The target is a small nuclear ribonucleoprotein from the archaeal family Thermoproteaceae. Its site consists mostly of strands and loops, with hydrophobic side chains lying among charged and polar ones.

Target sequence: MSNKAQQLKLPSPLKVLSKMVNKVVVARLKGDVVVRGILSIYDSCMNLVLDEAEELDKNGATKMKYGRILIRGSQIIYISSEEAAA

The binder is a 122-residue nanobody, numbered sequentially, which starts as: EVQLVESGGRLVRTGGSLRLSCAASGFTEDIFLMGWFRQAPGKEREVVAAIFIDTGTTWHADSVKGRFTISRDNAKNTVYLQMNSLKPEDTAVYYCAADDDGITYGREPDYWGQGTQVTVSS

Co-folded model of the target and the binder:
Amino acid sequence: MSNKAQQLKLPSPLKVLSKMVNKVVVARLKGDVVVRGILSIYDSCMNLVLDEAEELDKNGATKMKYGRILIRGSQIIYISSEEAAA
Amino acid sequence: EVQLVESGGRLVRTGGSLRLSCAASGFTEDIFLMGWFRQAPGKEREVVAAIFIDTGTTWHADSVKGRFTISRDNAKNTVYLQMNSLKPEDTAVYYCAADDDGITYGREPDYWGQGTQVTVSS
């Protein structure tokens, strides 16, 4: 079996991001920062633009409201959709 | 010394066009983000357009999408805002802004220009 199937079984981050555009996402950033907002733009370096963005505390409650923020891709630990798949 | 110098703001008629320029100098690290903000009298400052310097990816506020275009000239560390189909509601002081250390999540940009007045008359 070629290594491409073994090494790349996870969806690419960009393919996952493409399905999250215009949806509420939660991004965990370096420095123990968690941000929730509506994903409006992403790019090949995972730079993001979030609308209506809020920083969350450890309990998921709003710590600070940002409005629109732009996030450098190198700051992102992970990102996920807030919507449950079902 | 870090400096952002805007130019190009003036009075124009509704439907007119205007190009703003912002020259950046004095940065000792890579600039990751540059953008344009505006502040109308009595309103909060809002981001109008931004560009990620590493990828050239641009973002435009919905109120200006299709009318304004941000672009860059990396050889000169200059960004532009081409403003077409101007409306009276676009009247504001326009500010250039930049971040040079990659902290872009919800904070005001680290560096600001002095602002340039754009006035759109009926």

Initially, CDR1 touches target L70 and R72, CDR2 covers the surface around target D43, and CDR3 forms a backbone hydrogen bond with target L70. Each variant is built on the best design so far, called the template. All structures and effects on binding described here come from computation, not experiment.

First comes L33V, and the predicted verdict is a gain. The shorter CDR1 side chain still rests against target L70, while binder F32 picks up target L70 and I71, and binder G106 gains a backbone hydrogen bond with target R68. Trimming the side chain may let the loops settle closer. L33V enters the template.

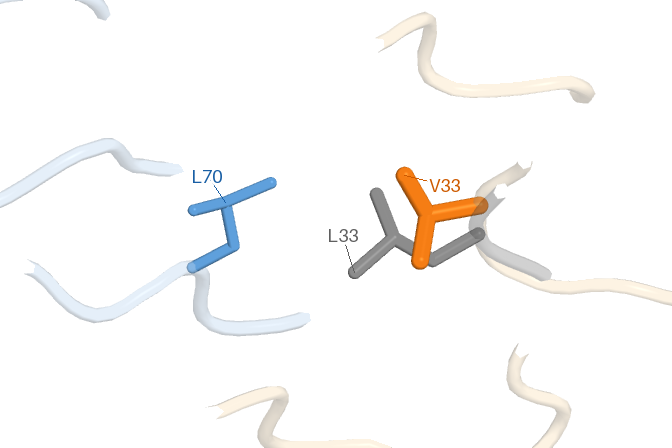
L33V beside target L70, with the old side chain gray, the new one orange and the target blue. Dashes in these pictures mark polar contacts in a single prediction; the discussion ignores those that don't recur across predictions.

Set against the template, the T104V variant is predicted to bind less well. This CDR3 position loses its backbone bond to target L70, and binder G106 loses its bond to target R68. Valine has the same backbone groups as threonine, so the loss probably reflects a shifted loop.

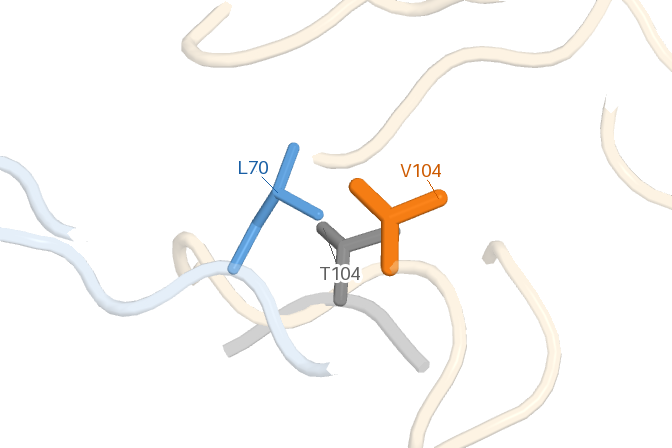
T104V beside target L70.

When T57R+G106E is applied, binding should weaken sharply. In the template, T57 hydrogen-bonds to target D43 and G106 to the backbone of target R68. Both new charges look complementary to those partners, yet the variant has no reliable modelled arrangement, and neither substitution can be blamed alone.

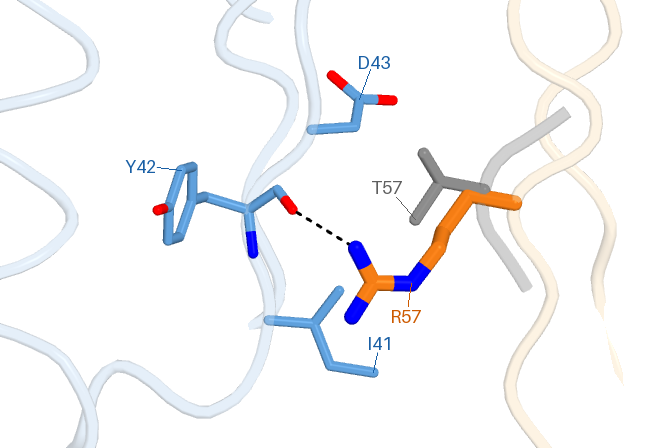
T57R with target I41, Y42 and D43.

Consider T55Y, which greatly worsens predicted binding. The CDR2 threonine hydrogen-bonds to target D43 and nestles against target C45. With tyrosine the complex cannot be modelled with confidence, perhaps because the ring is too large for a spot suited to a small hydroxyl-bearing residue.

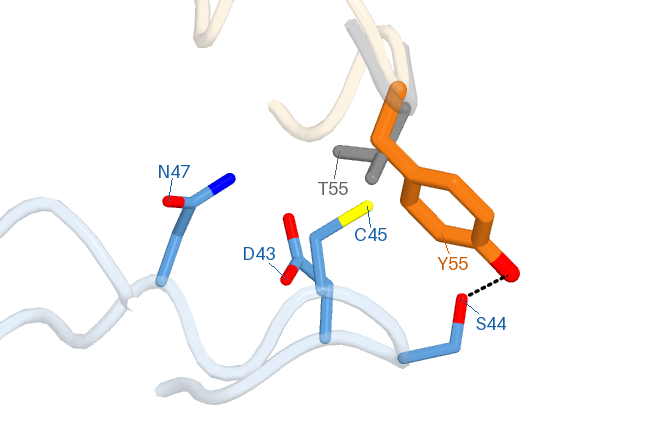
T55Y with target D43, S44, C45 and N47.

Y105H is expected to weaken binding. In CDR3, both rings lie against target Y66 and I69, so the contacts do not explain the loss. The smaller, more polar histidine may simply cover them less well.

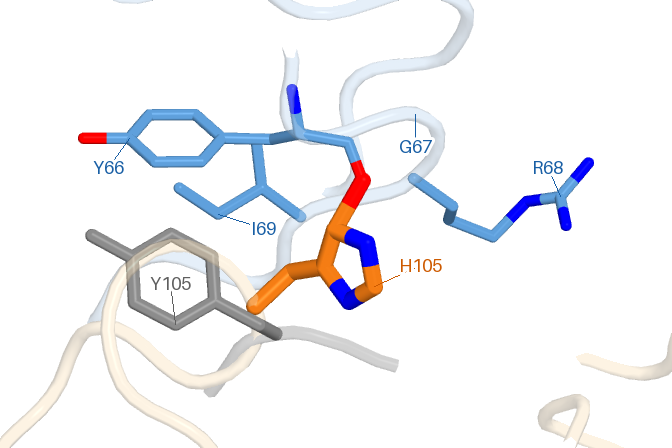
Y105H with target Y66, R68 and I69.

For F32M+T55P+G106T, the computed verdict is a large loss. The substitutions remove an aromatic ring from target L70, I71 and R72, take a hydroxyl from target D43, and add a branched side chain where CDR3 bonds to target R68. No dependable structure emerges to separate these effects.

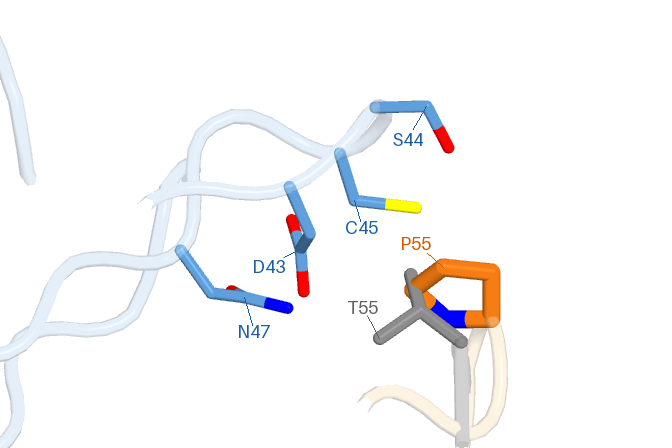
T55P with target D43, S44, C45 and N47.

The I103R variant is compared with the template, and its modelled binding is far inferior. Isoleucine in CDR3 meets target L29, whereas arginine finds no stable partner. The backbone bonds from binder G102 and T104 to target R72 and L70 also vanish, suggesting that this hydrophobic contact steadies the loop.

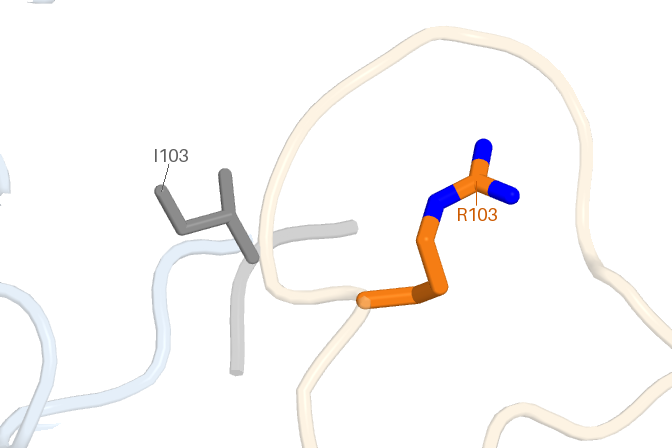
I103R, with the old binder laid onto the new pose and no target residue near enough to draw.

With T57K+D100W applied, binding should fall steeply. T57 supplies a hydrogen bond to target D43, while D100 in CDR3 only grazes target R72. The variant cannot be placed reliably, but a positive residue at position 57 again accompanies a loss despite the nearby acid.

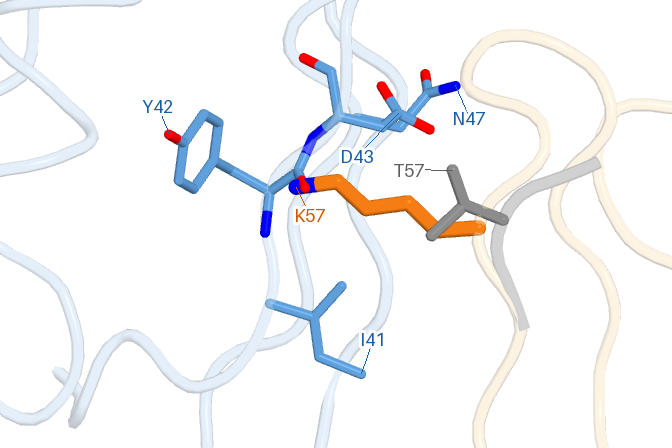
T57K laid onto the template's pose, with target I41, Y42, D43 and N47.

Take D54W+G102I+G106Y, which makes predicted binding much worse. Binder D54 hydrogen-bonds to target N47, and the two CDR3 glycines bond to the backbone of target R72 and R68. Three bulky replacements may crowd these close approaches, though the structure is too uncertain to show it.

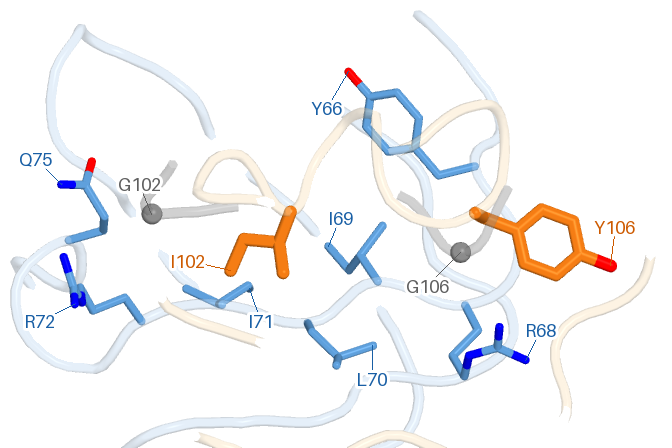
G102I+G106Y laid onto the template's pose, with target residues including R68, L70 and R72.

D100R+G106L is expected to improve binding. Position 106 trades its backbone bond with target R68 for leucine packing against target R68 and L70, while binder F32 loses touch with target L70. R100 has no lasting contact, where aspartate brushed target R72. The added nonpolar packing is a plausible cause, but neither substitution is tested alone. Both join the template.

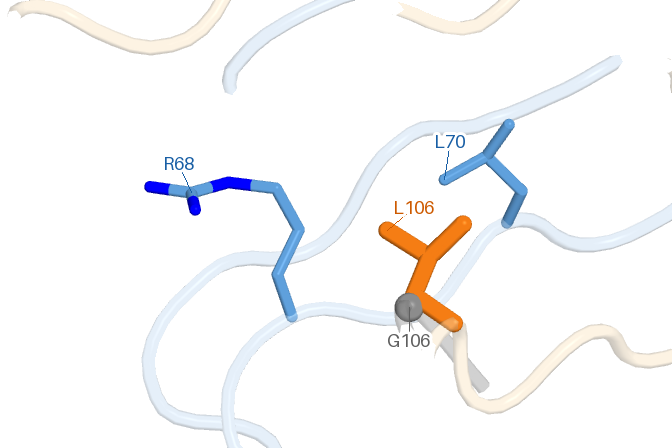
G106L with target R68 and L70.

Next is D30S+T104V, and the predicted verdict is a heavy loss. Position 30 in CDR1 gives up a faint contact with target R72. V104 lies against target I69, the backbone bond with target L70 passes to binder Y105, and binder G102 loses its bond to target R72. CDR3 appears to have slipped by one residue along the target strand.

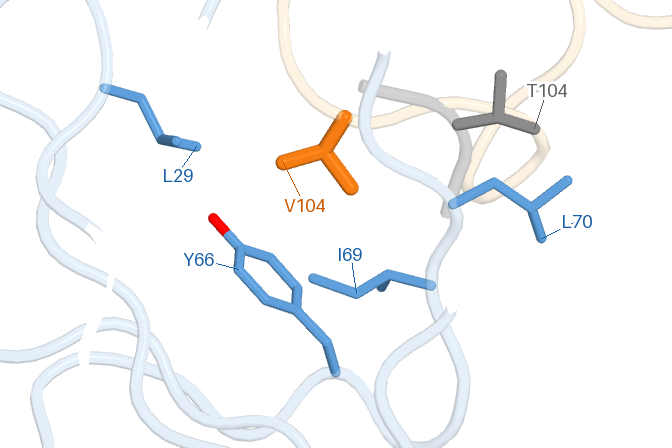
T104V with target L29, Y66, I69 and L70.

Against the template, the computed binding of D54G+I103V+Y105R is inferior. Glycine removes an acid that sits near the like-charged target D43, but also removes the hydrogen bond to target N47. Position 103 moves from target L29 to I69, while R105 keeps the tyrosine's partners, target Y66 and I69. Either lost contact could contribute.

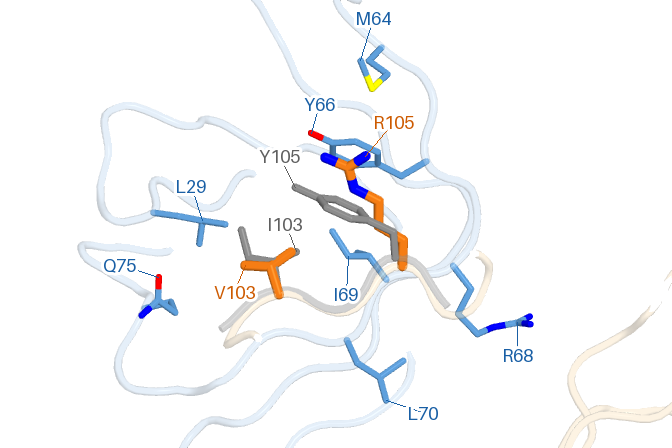
I103V+Y105R with target residues including L29, Y66 and I69.

When T57H+W59F+T104W is introduced, binding should weaken greatly. The original residues provide a hydrogen bond to target D43, a broad ring over target I41, V49 and R68, and a backbone bond to target L70. With CDR2 and CDR3 altered together and no trustworthy structure, the cause stays unresolved.

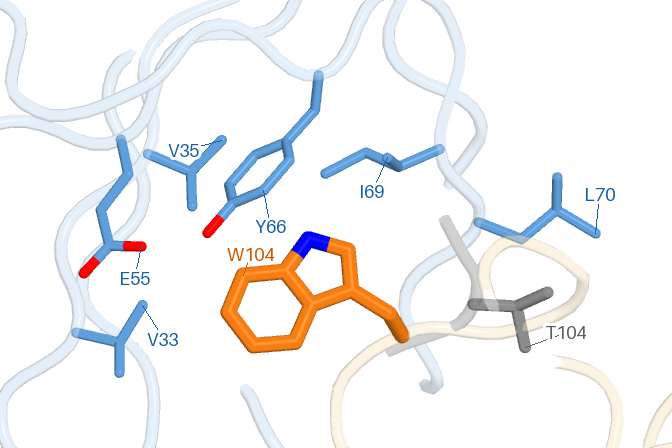
T104W with target residues including Y66, I69 and L70.

Consider A50L+F52A+L106F, which lowers predicted binding severely. Alanine barely reaches a patch that the F52 ring covers, target N47, V49 and L70. The larger L50 makes no steady contact to compensate, and F106 leaves target R68 and L70 to skim target Y66. Lost packing in both loops probably outweighs the contacts binder F32 gains with target N47 and L70.

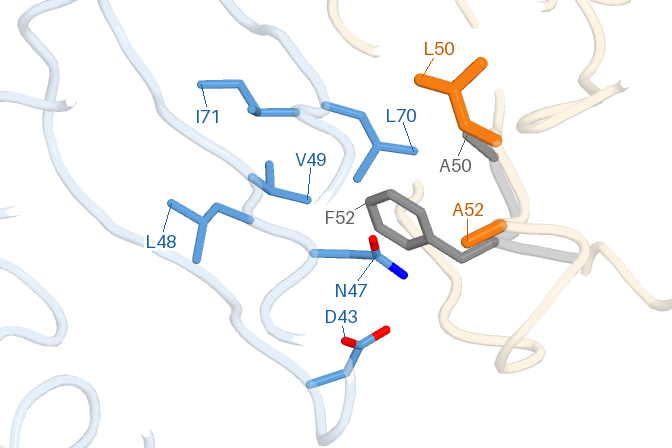
A50L+F52A with target residues including N47, V49 and L70.

A50L+T57V+T104N is expected to reduce binding. Here L50 does pack against target L70. However, V57 touches target D43 without a hydroxyl to bond with it, and N104 loses the backbone bond to target L70. Bonds from binder D54 and G102 disappear too, and new ones elsewhere seem insufficient to compensate.

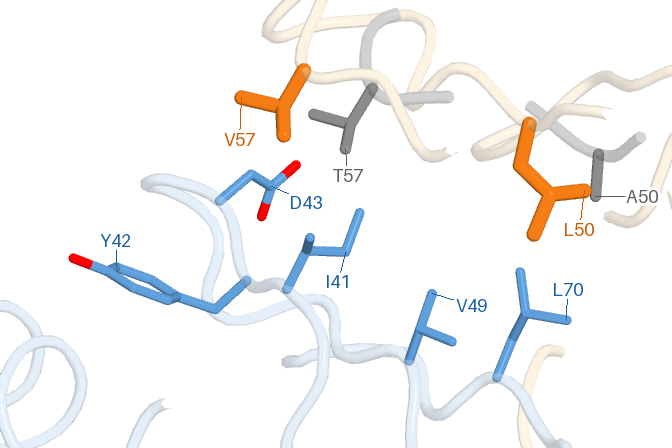
A50L+T57V with target residues including D43, V49 and L70.

For T104V+Y105R+P109L, the computed verdict is a gain. V104 now keeps the backbone bond to target L70, R105 lies along target Y66 and I69, and binder L106 gains a backbone bond to target R68, although binder W59 loses target V49. Position 109 has no steady contact before or after. Since T104V and Y105R both appear in earlier losses, context evidently matters. Removing the proline may help the loop align, but no variant isolates that change. All three enter the template.

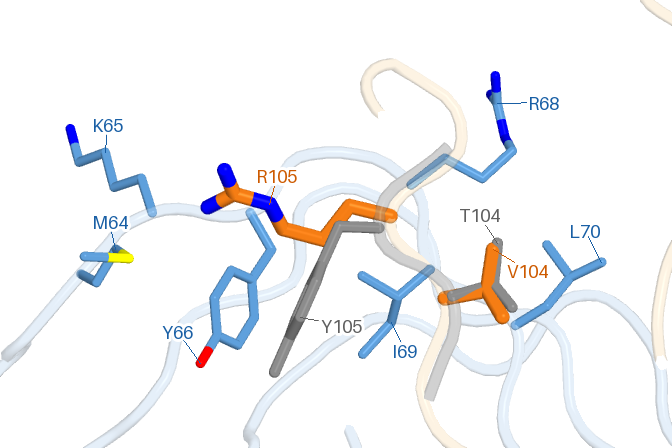
T104V+Y105R with target residues including Y66, R68, I69 and L70.

Set against this template, R107D is about equal in predicted binding. Neither side chain holds a steady target contact, which may be why reversing this CDR3 charge matters so little. The template keeps R107.

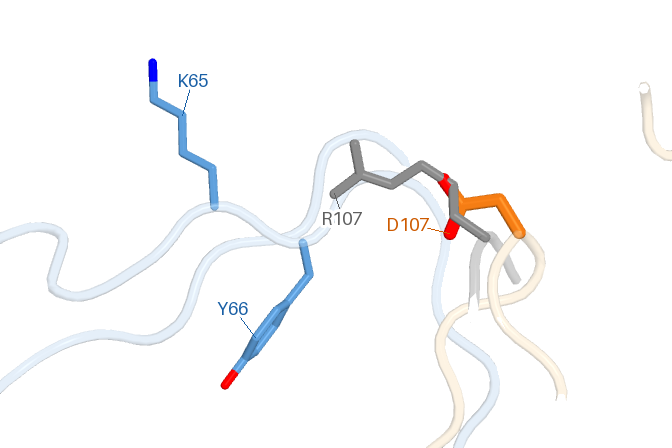
R107D with target K65 and Y66.

When F52T is applied, binding should weaken. Phenylalanine covers target N47, V49 and L70, whereas threonine only brushes target D43, N47 and L70. A new hydrogen bond from binder T55 to target N47 apparently cannot replace the ring's broad surface.

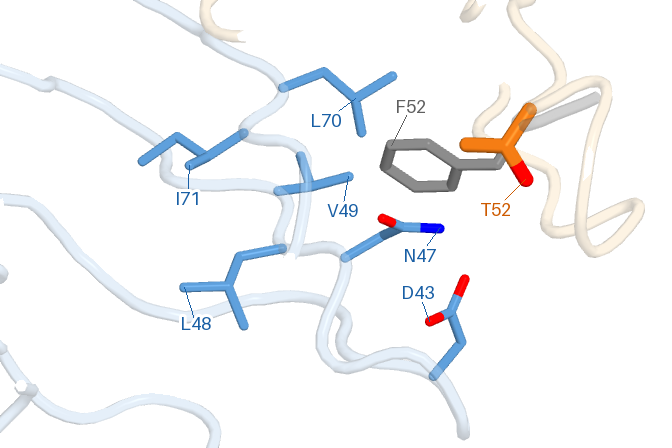
F52T with target residues including D43, N47, V49 and L70.

Consider F32W, which leaves predicted binding far worse. Tryptophan keeps the CDR1 contacts with target N47, I71 and R72 and adds target L70, while target I69 loses binder R105 and gains binder I103. These contacts do not explain so large a loss, though the bigger ring may strain the fit.

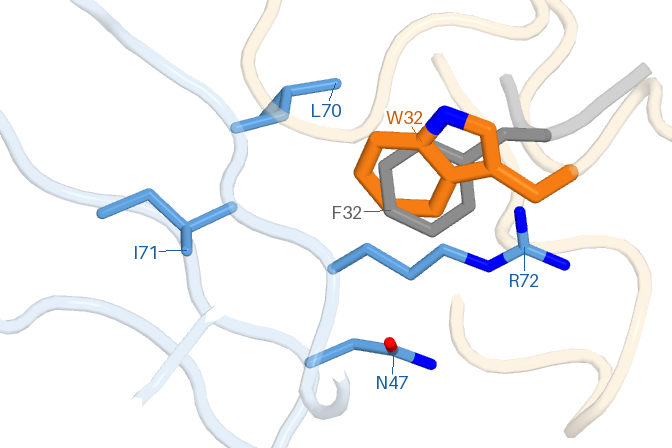
F32W with target N47, L70, I71 and R72.

The best design is therefore L33V+D100R+T104V+Y105R+G106L+P109L. Its interface is modelled with confidence, and its predicted binding is far better than that of the starting nanobody.

Final sequence: EVQLVESGGRLVRTGGSLRLSCAASGFTEDIFVMGWFRQAPGKEREVVAAIFIDTGTTWHADSVKGRFTISRDNAKNTVYLQMNSLKPEDTAVYYCAADRDGIVRLRELDYWGQGTQVTVSS

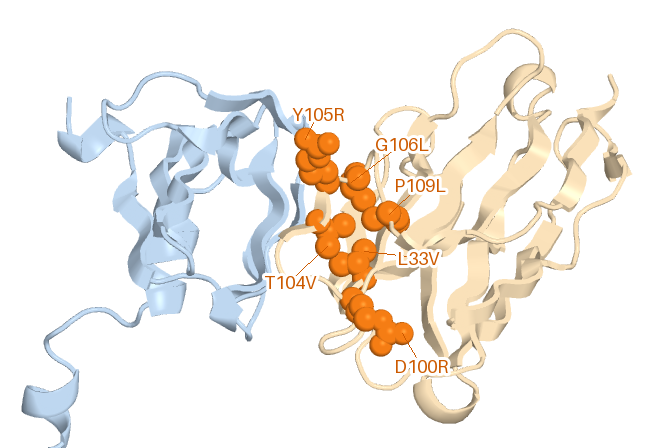
The final complex, with the target pale blue, the binder pale orange and the side chains that differ from the start as orange spheres.

Against this target, the predictions favor hydrophobic side chains of fitting size around target L70: a compact V33, an aromatic F52 and, on less direct evidence, L106. Nearby, binder position 32 does better with phenylalanine than with tryptophan. In CDR2, the best design keeps small hydroxyl-bearing T55 and T57 bonded to target D43, D54 bonded to target N47, and the W59 ring over target I41 and R68.

The predictions also favor a CDR3 whose positions 102, 104 and 106 pair with the backbone of target R72, L70 and R68, with hydrophobic I103 on target L29 and a long side chain at 105 across target Y66 and I69. They argue against shrinking F52, placing bulk at 55 or putting a charge at 103, and every variant that replaces T57 fares worse, though always alongside other substitutions. Changes that pull CDR3 out of alignment are likewise disfavored, so a substitution in that loop is best judged together with its neighbors.